A binder at this site had to cover greasy methionine and aromatic side chains while also accommodating the arginines and exposed backbone beside them. Burying nonpolar surface is favorable, but burying a charge or a hydrogen-bonding group without a partner is costly. The target was a DUF4304 domain-containing protein from Spirosoma sp. KCTC 42546, and the binder was a 65-residue minibinder.

Target sequence: MEINKIDSIYNFLRSEEFRRRPAMFIGKISIFELRAYTDGYRMSLLIHNIEEDNNIFNSNAFGDFVAERYNRPAQAGWDKNIWSENYGDEYQSFRDFFRLFDEFFGEKKEDTYYENLLAPYRK

Starting binder: MREELIKALVDYMENHDMAGLDVEDDTDVKIAFKLAATSAGLPEAIDKYTVEEARAMIREALRRQ

The predicted pose of the binder on its target:
């Protein structure tokens, strides 16, 4: 069995493999689990002195982008600000993360793409 | 090793939401098997078994649920 090389958090979060069934990787559909997962990745890079291109979690830029977009306090972090904007709905928060992530990189897709994400988890 | 892998799949599924896993989808099977085997410290299993063998182990793990 061969899996294509994923060489960055940027490519992982964009990948069909992850976006198809994120809970298979992170445990459950929760914006806070995603934050913890990406924080763990960042810590591993720091401990091993690895620099990685396009790692938006190594600066405040994405968090500031989200805070500005939603007119919310930047210090709360992107996870809480996305969660709050979506009224605590974990599934909508997760879809919104992907939309904001793509928007931040100038790669935003049609709204129906994001609305159809997480279909396997819908009730 | 087969029994160890089935137990690893059960354990992985207890800690990860596997909703909508399509056992007939080779990609789903490959990813789930790789994640469970790696999590259990058995990464060599990934190259030892075919997709069909992995599928059978996943089916058995689901049955034990």
């Amino acid at each position: 069995m061969e899996i294509n090389k994923i060489d960055s958090i940027y490519n992982f979060l964009r990948s069909e493999e992850f976006r198809r069934r994120p809970a298979m990787f992170i445990g459950k559909i929760s914006i806070f689990e995603l934050r913890a997962y990406t924080d763990g990745y960042r810590m591993s890079l720091l401990i091993h002195n690895i620099e990685e291109d396009n790692n938006i979690f190594n600066s405040n830029a994405f968090g500031d982008f989200v805070a500005e977009r939603y007119n919310r306090p930047a210090q709360a972090g992107w996870d809480k600000n996305i969660w709050s904007e979506n009224y605590g709905d974990e599934y909508q928060s997760f879809r919104d993360f992907f939309r904001l992530f793509d928007e931040f990189f100038g790669e935003k897709k049609e709204d129906t793409y994001y609305e159809n994400l997480l279909a396997p988890y819908r009730k | 090793m087969r029994e160890e892998l089935i137990k690893a799949l059960v354990d992985y599924m207890e800690n990860h939401d596997m909703a909508g896993l399509d056992v007939e989808d080779d990609t789903d099977v490959k990813i789930a098997f790789k994640l469970a085997a790696t999590s259990a410290g058995l990464p060599e299993a990934i190259d030892k078994y075919t997709v069909e063998e992995a599928r059978a182990m996943i089916r058995e793990a689901l049955r034990r649920q």

All structures and binding outcomes described here came from computational prediction, not from measurement.

In the starting model, the binder's first helix, the loop after it and its second helix lay around target M24 and F25. Binder aspartates paired with target R20 and R21, and the second helix also reached target M1 and I3. Each candidate was built from the running best, initially the starting design, and compared with it. Every substitution was in the binder.

## Candidate 1

G20→M, K30→A and D47→A came together. Loop residue G20 had a backbone hydrogen bond to target R21, while K30 in helix 2 rested against target M1 and D47 in helix 3 grazed it. The candidate was predicted to bind more weakly and was dropped. It could not be placed reliably on the target, leaving the cause unclear.

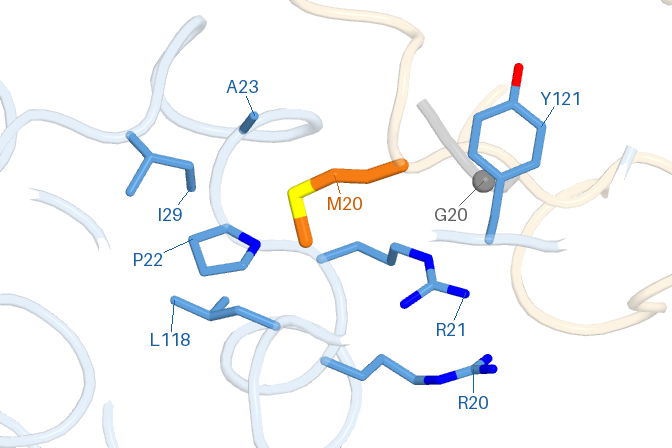
G20→M near target R20, R21 and Y121, with the old side chain gray, the new one orange and target residues blue. Here and below, any dashes link polar atoms that lie close in one sampled model; only those that persist from model to model count as bonds in the text.

## Candidate 2

N15→Q changed a helix 1 residue that brushed target G27, and G20→T changed the glycine hydrogen-bonded to target R21. The pair was expected to help, and this became the running best.

Q15 remained peripheral. T20 kept the backbone hydrogen bond, added another to target R21 and settled against target P120 and Y121, while binder T27 gained contact with target R20. Threonine offers both a hydroxyl and a methyl group, which plausibly suited this mixed surface, although neither substitution was tested alone.

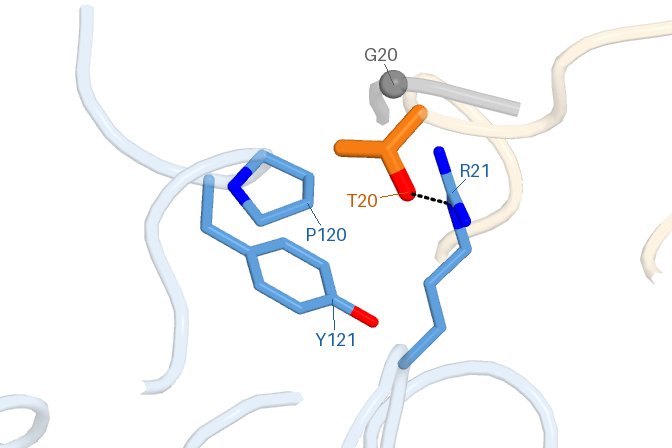
G20→T with target R21, P120 and Y121.

## Candidate 3

Loop residue M18, which lay against target M24, underwent M18→S. In helix 2, D28→E lengthened the acid paired with target R20 and R21, and A32→L enlarged a residue just within reach of target M24. Weaker binding was predicted, and no dependable complex emerged. Lost nonpolar cover or a displaced carboxylate might have been responsible, but the effects could not be separated.

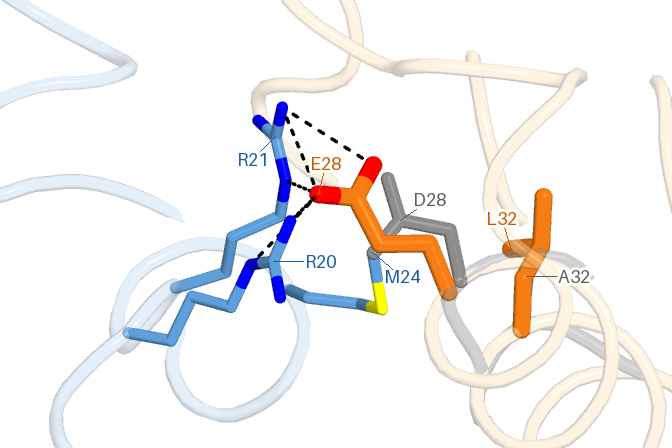
D28→E and A32→L with target R20, R21 and M24.

## Candidate 4

This candidate combined L21→G, D22→Y and K30→I. In the loop, L21 lightly touched target R21 and M24, and D22 skimmed target R21; K30 lay against target M1. The set was expected to hurt greatly, and its placement was uncertain. Glycine may have loosened the loop, though that was only one possibility.

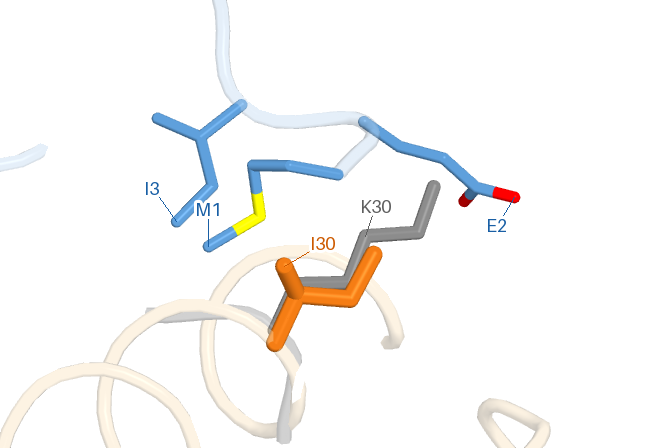
K30→I with target M1, E2 and I3.

## Candidate 5

K30→A and K34→F replaced the helix 2 lysines that contacted target M1 and I3, respectively. The result was predicted to bind much more weakly, with no trustworthy binding geometry. Alanine may have been too short to reach its partner, or the rigid ring may have fitted poorly.

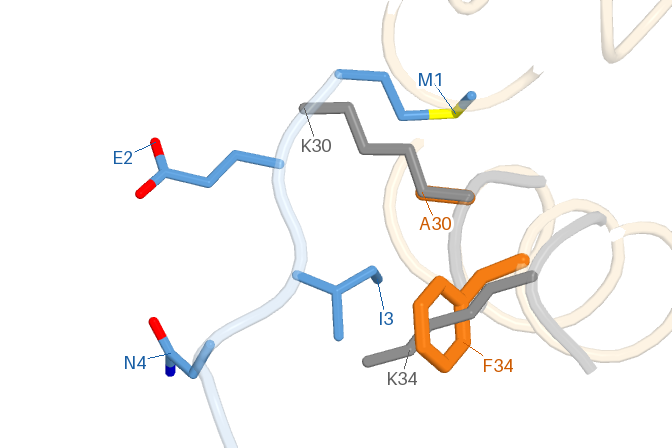
K30→A and K34→F with target M1, E2, I3 and N4.

## Candidate 6

D28→T, K30→M and L35→E all fell in helix 2. D28 had paired with target R20 and R21, K30 had met target M1, and L35 had covered target M24 and F25. Predicted binding was far weaker, and the model found no convincing arrangement. Removing an acid from the arginines and putting one against nonpolar side chains were both plausible costs.

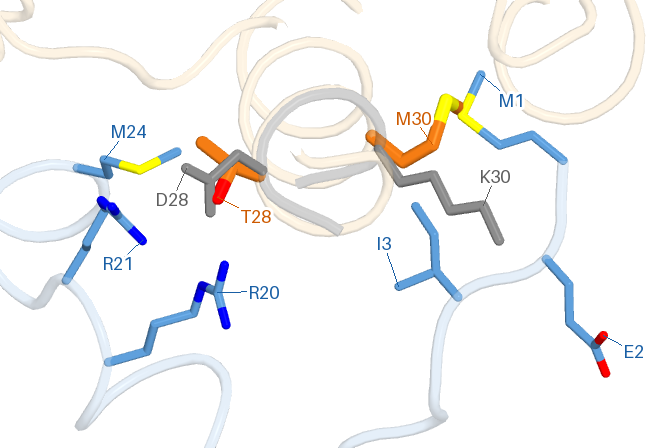
D28→T and K30→M, overlaid on the earlier pose, with target M1, R20, R21 and M24.

## Candidate 7

D28→I alone replaced the aspartate that formed salt bridges with target R20 and R21. It was expected to hurt severely, and the complex could no longer be modelled with confidence. Isoleucine cannot pair with an arginine's charge, so this isolated change suggested that the carboxylate helped anchor the binder.

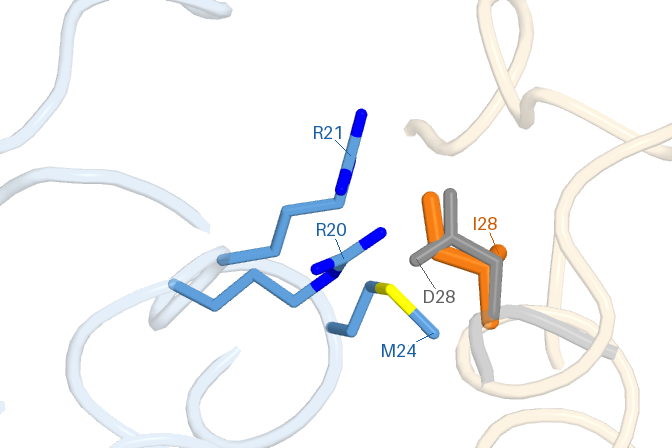
D28→I, overlaid on the earlier pose, with target R20, R21 and M24.

## Candidate 8

D17→S altered a loop residue that touched target A23 and shared a backbone hydrogen bond with target G27. It came with K30→M, beside target M1, and L35→M, over target M24 and F25. The candidate was predicted to bind far more weakly. Without a reliable structure, these fairly mild exchanges offered no clear explanation.

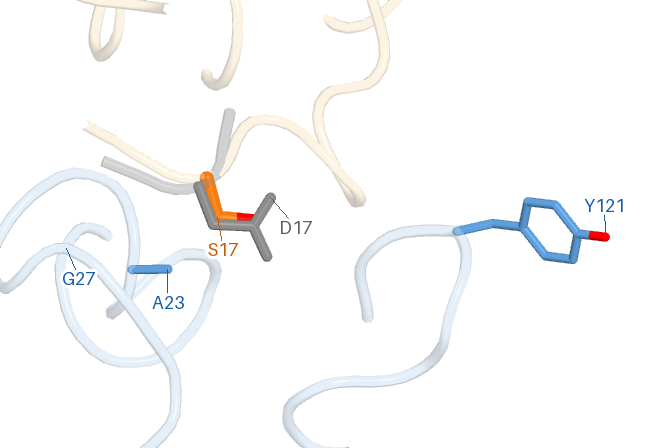
D17→S with target A23, G27 and Y121.

## Candidate 9

D25→K reversed a loop charge paired with target R20. I46→L reshaped a helix 3 contact with target I3, and Y49→F changed a loop residue that grazed target M1. Much weaker binding was expected, and no firm placement was found. Repulsion between the new lysine and target R20 was a reasonable but untested explanation.

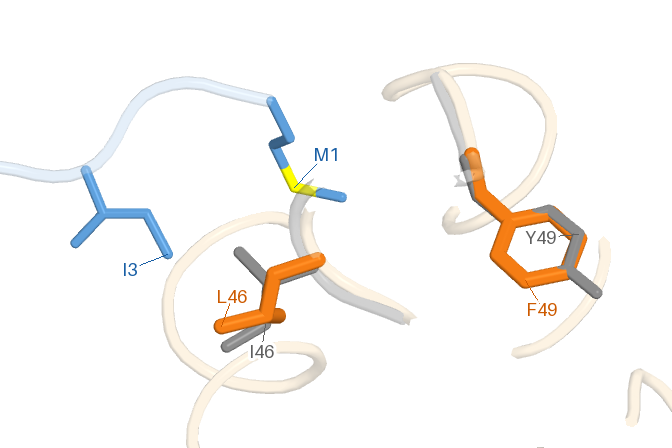
I46→L and Y49→F, overlaid on the earlier pose, with target M1 and I3.

## Candidate 10

T20→W and I31→Y introduced aromatic rings. T20 had hydrogen-bonded to target R21 and touched target P120 and Y121; I31, in helix 2, had nestled among target E17, M24 and F25. Together they were expected to hurt badly, and the binding mode became uncertain. Either ring may have been too bulky for its space.

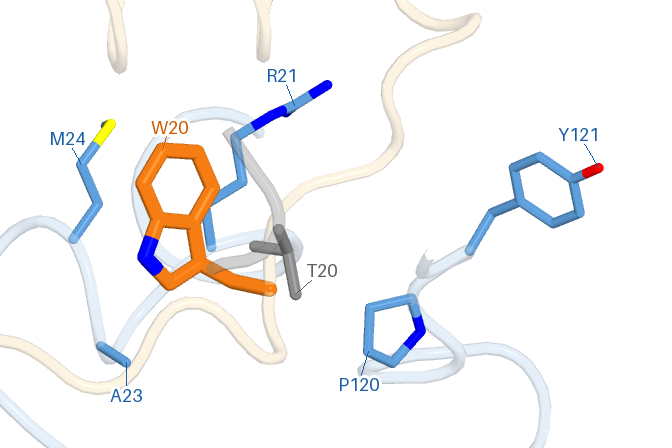
T20→W with target R21, M24, P120 and Y121.

## Candidate 11

H16→M changed a loop residue lying against target G27, and A54→F enlarged a helix 4 residue at the edge of target M1. Binding was predicted to be much weaker. No reliable complex was available to show whether losing the histidine or adding the phenyl ring mattered more.

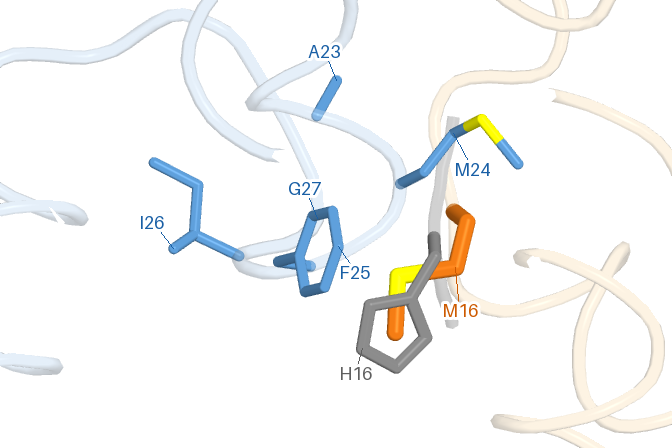
H16→M with target F25, I26 and G27.

## Candidate 12

K34→M was the sole substitution, at the helix 2 position against target I3. This candidate was predicted to bind more tightly and became the running best.

M34 kept the contact with target I3. Binder T20 now leaned on target R21, binder L21 engaged target M24, and binder K30 hydrogen-bonded to the backbone of target E2, while binder T27 lost its contact with target R20. Methionine probably suited the isoleucine because it retains lysine's flexible reach without the charge. The phenylalanine in candidate 5 lacked that flexibility, but its effect was confounded with K30→A.

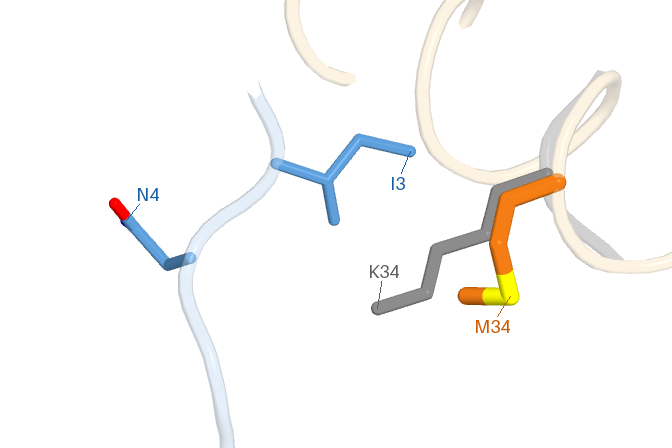
K34→M with target I3 and N4.

## Candidate 13

Q15→N restored the original residue near target G27. A32→L again enlarged the alanine bordering target M24, and A56→S changed a helix 4 residue with no persistent target contact. The combination was predicted to bind much more tightly, and all three substitutions entered the running best.

L32 now pressed against target M24, while N15 stayed marginal and S56 still had no steady partner. Binder D17 and A19 gained contact with target Y121, and binder I31 with target R21. Binder D17 lost contact with target A23, and binder T20 lost its hydrogen bonds to target R21.

Fuller burial of target M24 was the likeliest explanation, though it was not isolated. The same leucine had appeared in candidate 3, where the accompanying substitutions may have masked any benefit.

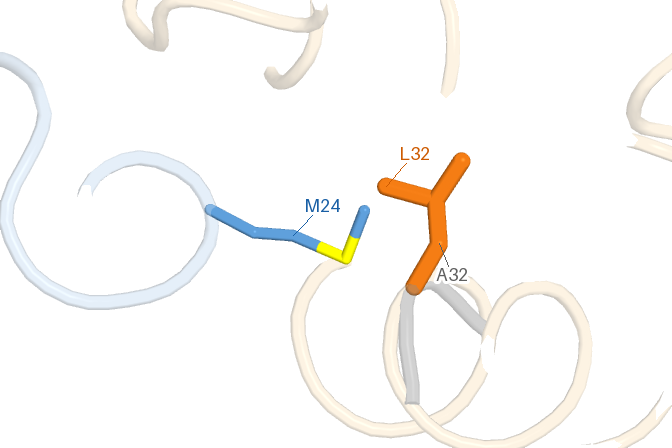
A32→L with target M24.

## Candidate 14

N15→G, D28→R and V51→I were combined. N15 brushed target G27, D28 formed a salt bridge with target R21, and V51 in helix 4 skimmed target M1. The set was expected to hurt greatly and gave no credible pose. An arginine facing an arginine probably caused repulsion, and glycine may also have destabilized helix 1.

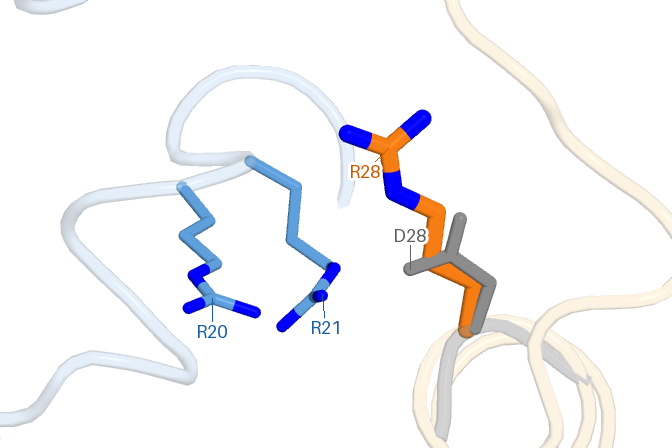
D28→R, overlaid on the earlier pose, with target R20 and R21.

## Candidate 15

D17→K was tested alone, at the loop residue that touched target Y121 and bonded through its backbone to target G27. Far weaker binding was predicted, with no settled placement. Lysine has the same backbone groups, so the contacts did not directly explain this. The aspartate may have supported the loop's shape or complemented the site's positive charge.

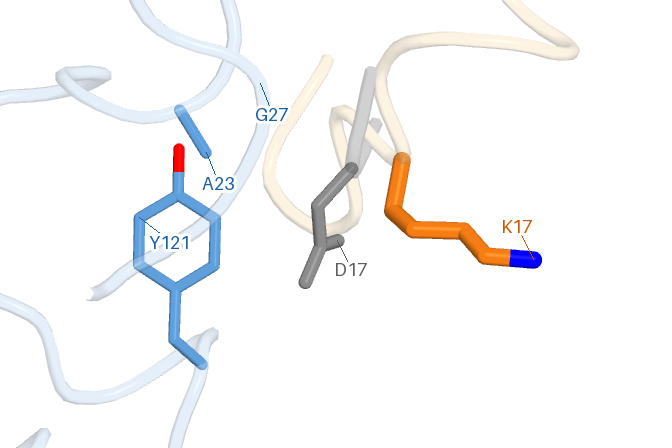
D17→K, overlaid on the earlier pose, with target A23, G27 and Y121.

## Candidate 16

Y12→F and N15→F both lay in helix 1. Y12 had hydrogen-bonded to the backbone of target M24, and N15 had only grazed target G27. The pair was predicted to bind much more weakly.

F12 made only glancing contact with target M24, F15 remained peripheral, and binder L21 and L32 both lost their contact with target M24. The missing tyrosine hydroxyl had probably helped position the surrounding nonpolar residues, although a cost from F15 could not be excluded.

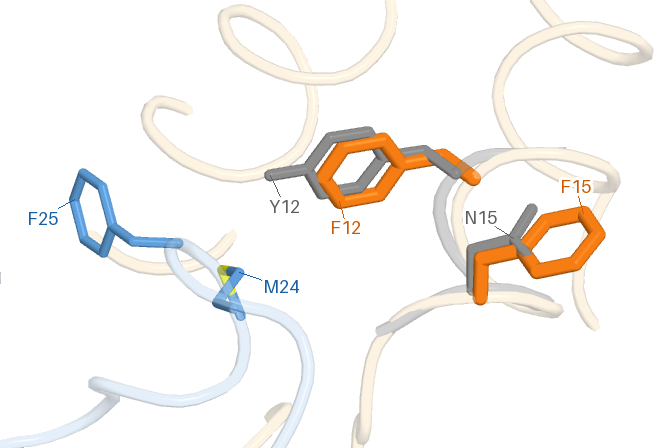
Y12→F and N15→F with target M24 and F25.

## Candidate 17

H16→V changed the residue against target G27, L35→F the one over target M24 and F25, and Y49→W one whose backbone hydrogen-bonded to target M1. These were expected to hurt substantially, and the model could not position the binder with confidence. Crowding by the larger rings was possible, but no individual cause could be assigned.

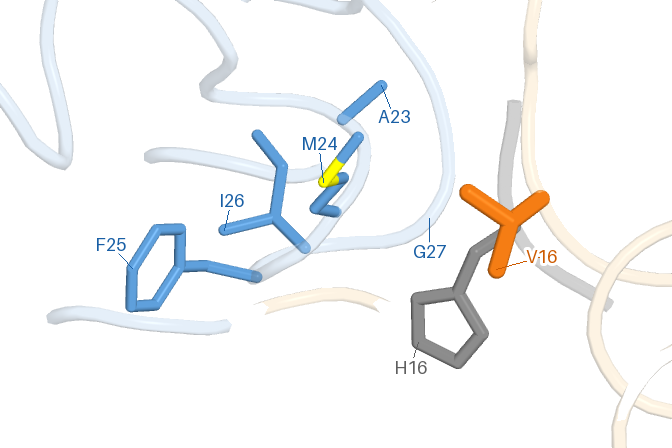
H16→V with target F25, I26 and G27.

## What the predictions favored

Candidate 13 was the best design overall, differing from the start by G20→T, A32→L, K34→M and A56→S. It was predicted to bind much more tightly than the starting design, and its interface was modelled with confidence.

Final binder: MREELIKALVDYMENHDMATLDVEDDTDVKILFMLAATSAGLPEAIDKYTVEEARSMIREALRRQ

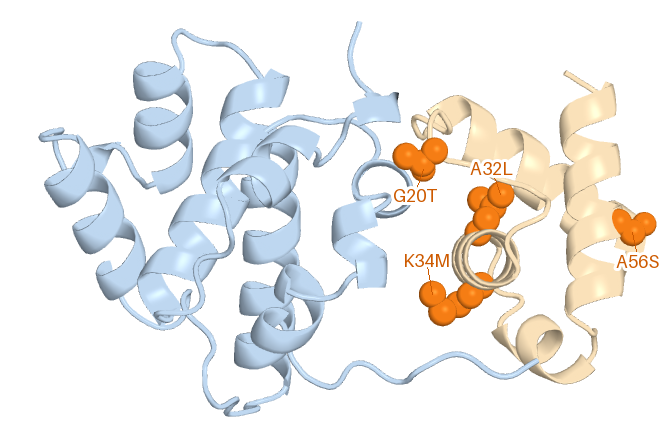
The whole final complex, with the target pale blue, the binder pale orange and side chains that differ from the start shown as orange spheres.

The predictions favored flexible or aliphatic nonpolar cover around target M24, supplied by binder M18, L21, I31, L32 and L35, with I31 and L35 also meeting target F25. At the edge of this patch they favored binder Y12, whose hydroxyl could bond to the backbone of target M24.

Target R21 was best served by an aspartate at binder position 28. In the binder loop, the favored arrangement kept H16 and D17 against target G27 and placed a compact threonine at position 20, beside target R21, P120 and Y121. At the target's N-terminus, the predictions favored an uncharged, flexible methionine at binder position 34 against target I3. They also favored keeping binder K30 by target M1 and E2, although it was never replaced alone.

The clearest changes to avoid were isoleucine at binder position 28 and lysine at position 17. On evidence from combined substitutions only, the predictions also disfavored removing the Y12 hydroxyl, facing the target's arginines with positive charges, placing an acid on the nonpolar patch, and introducing aromatic rings at binder positions 20, 31, 34 or 35.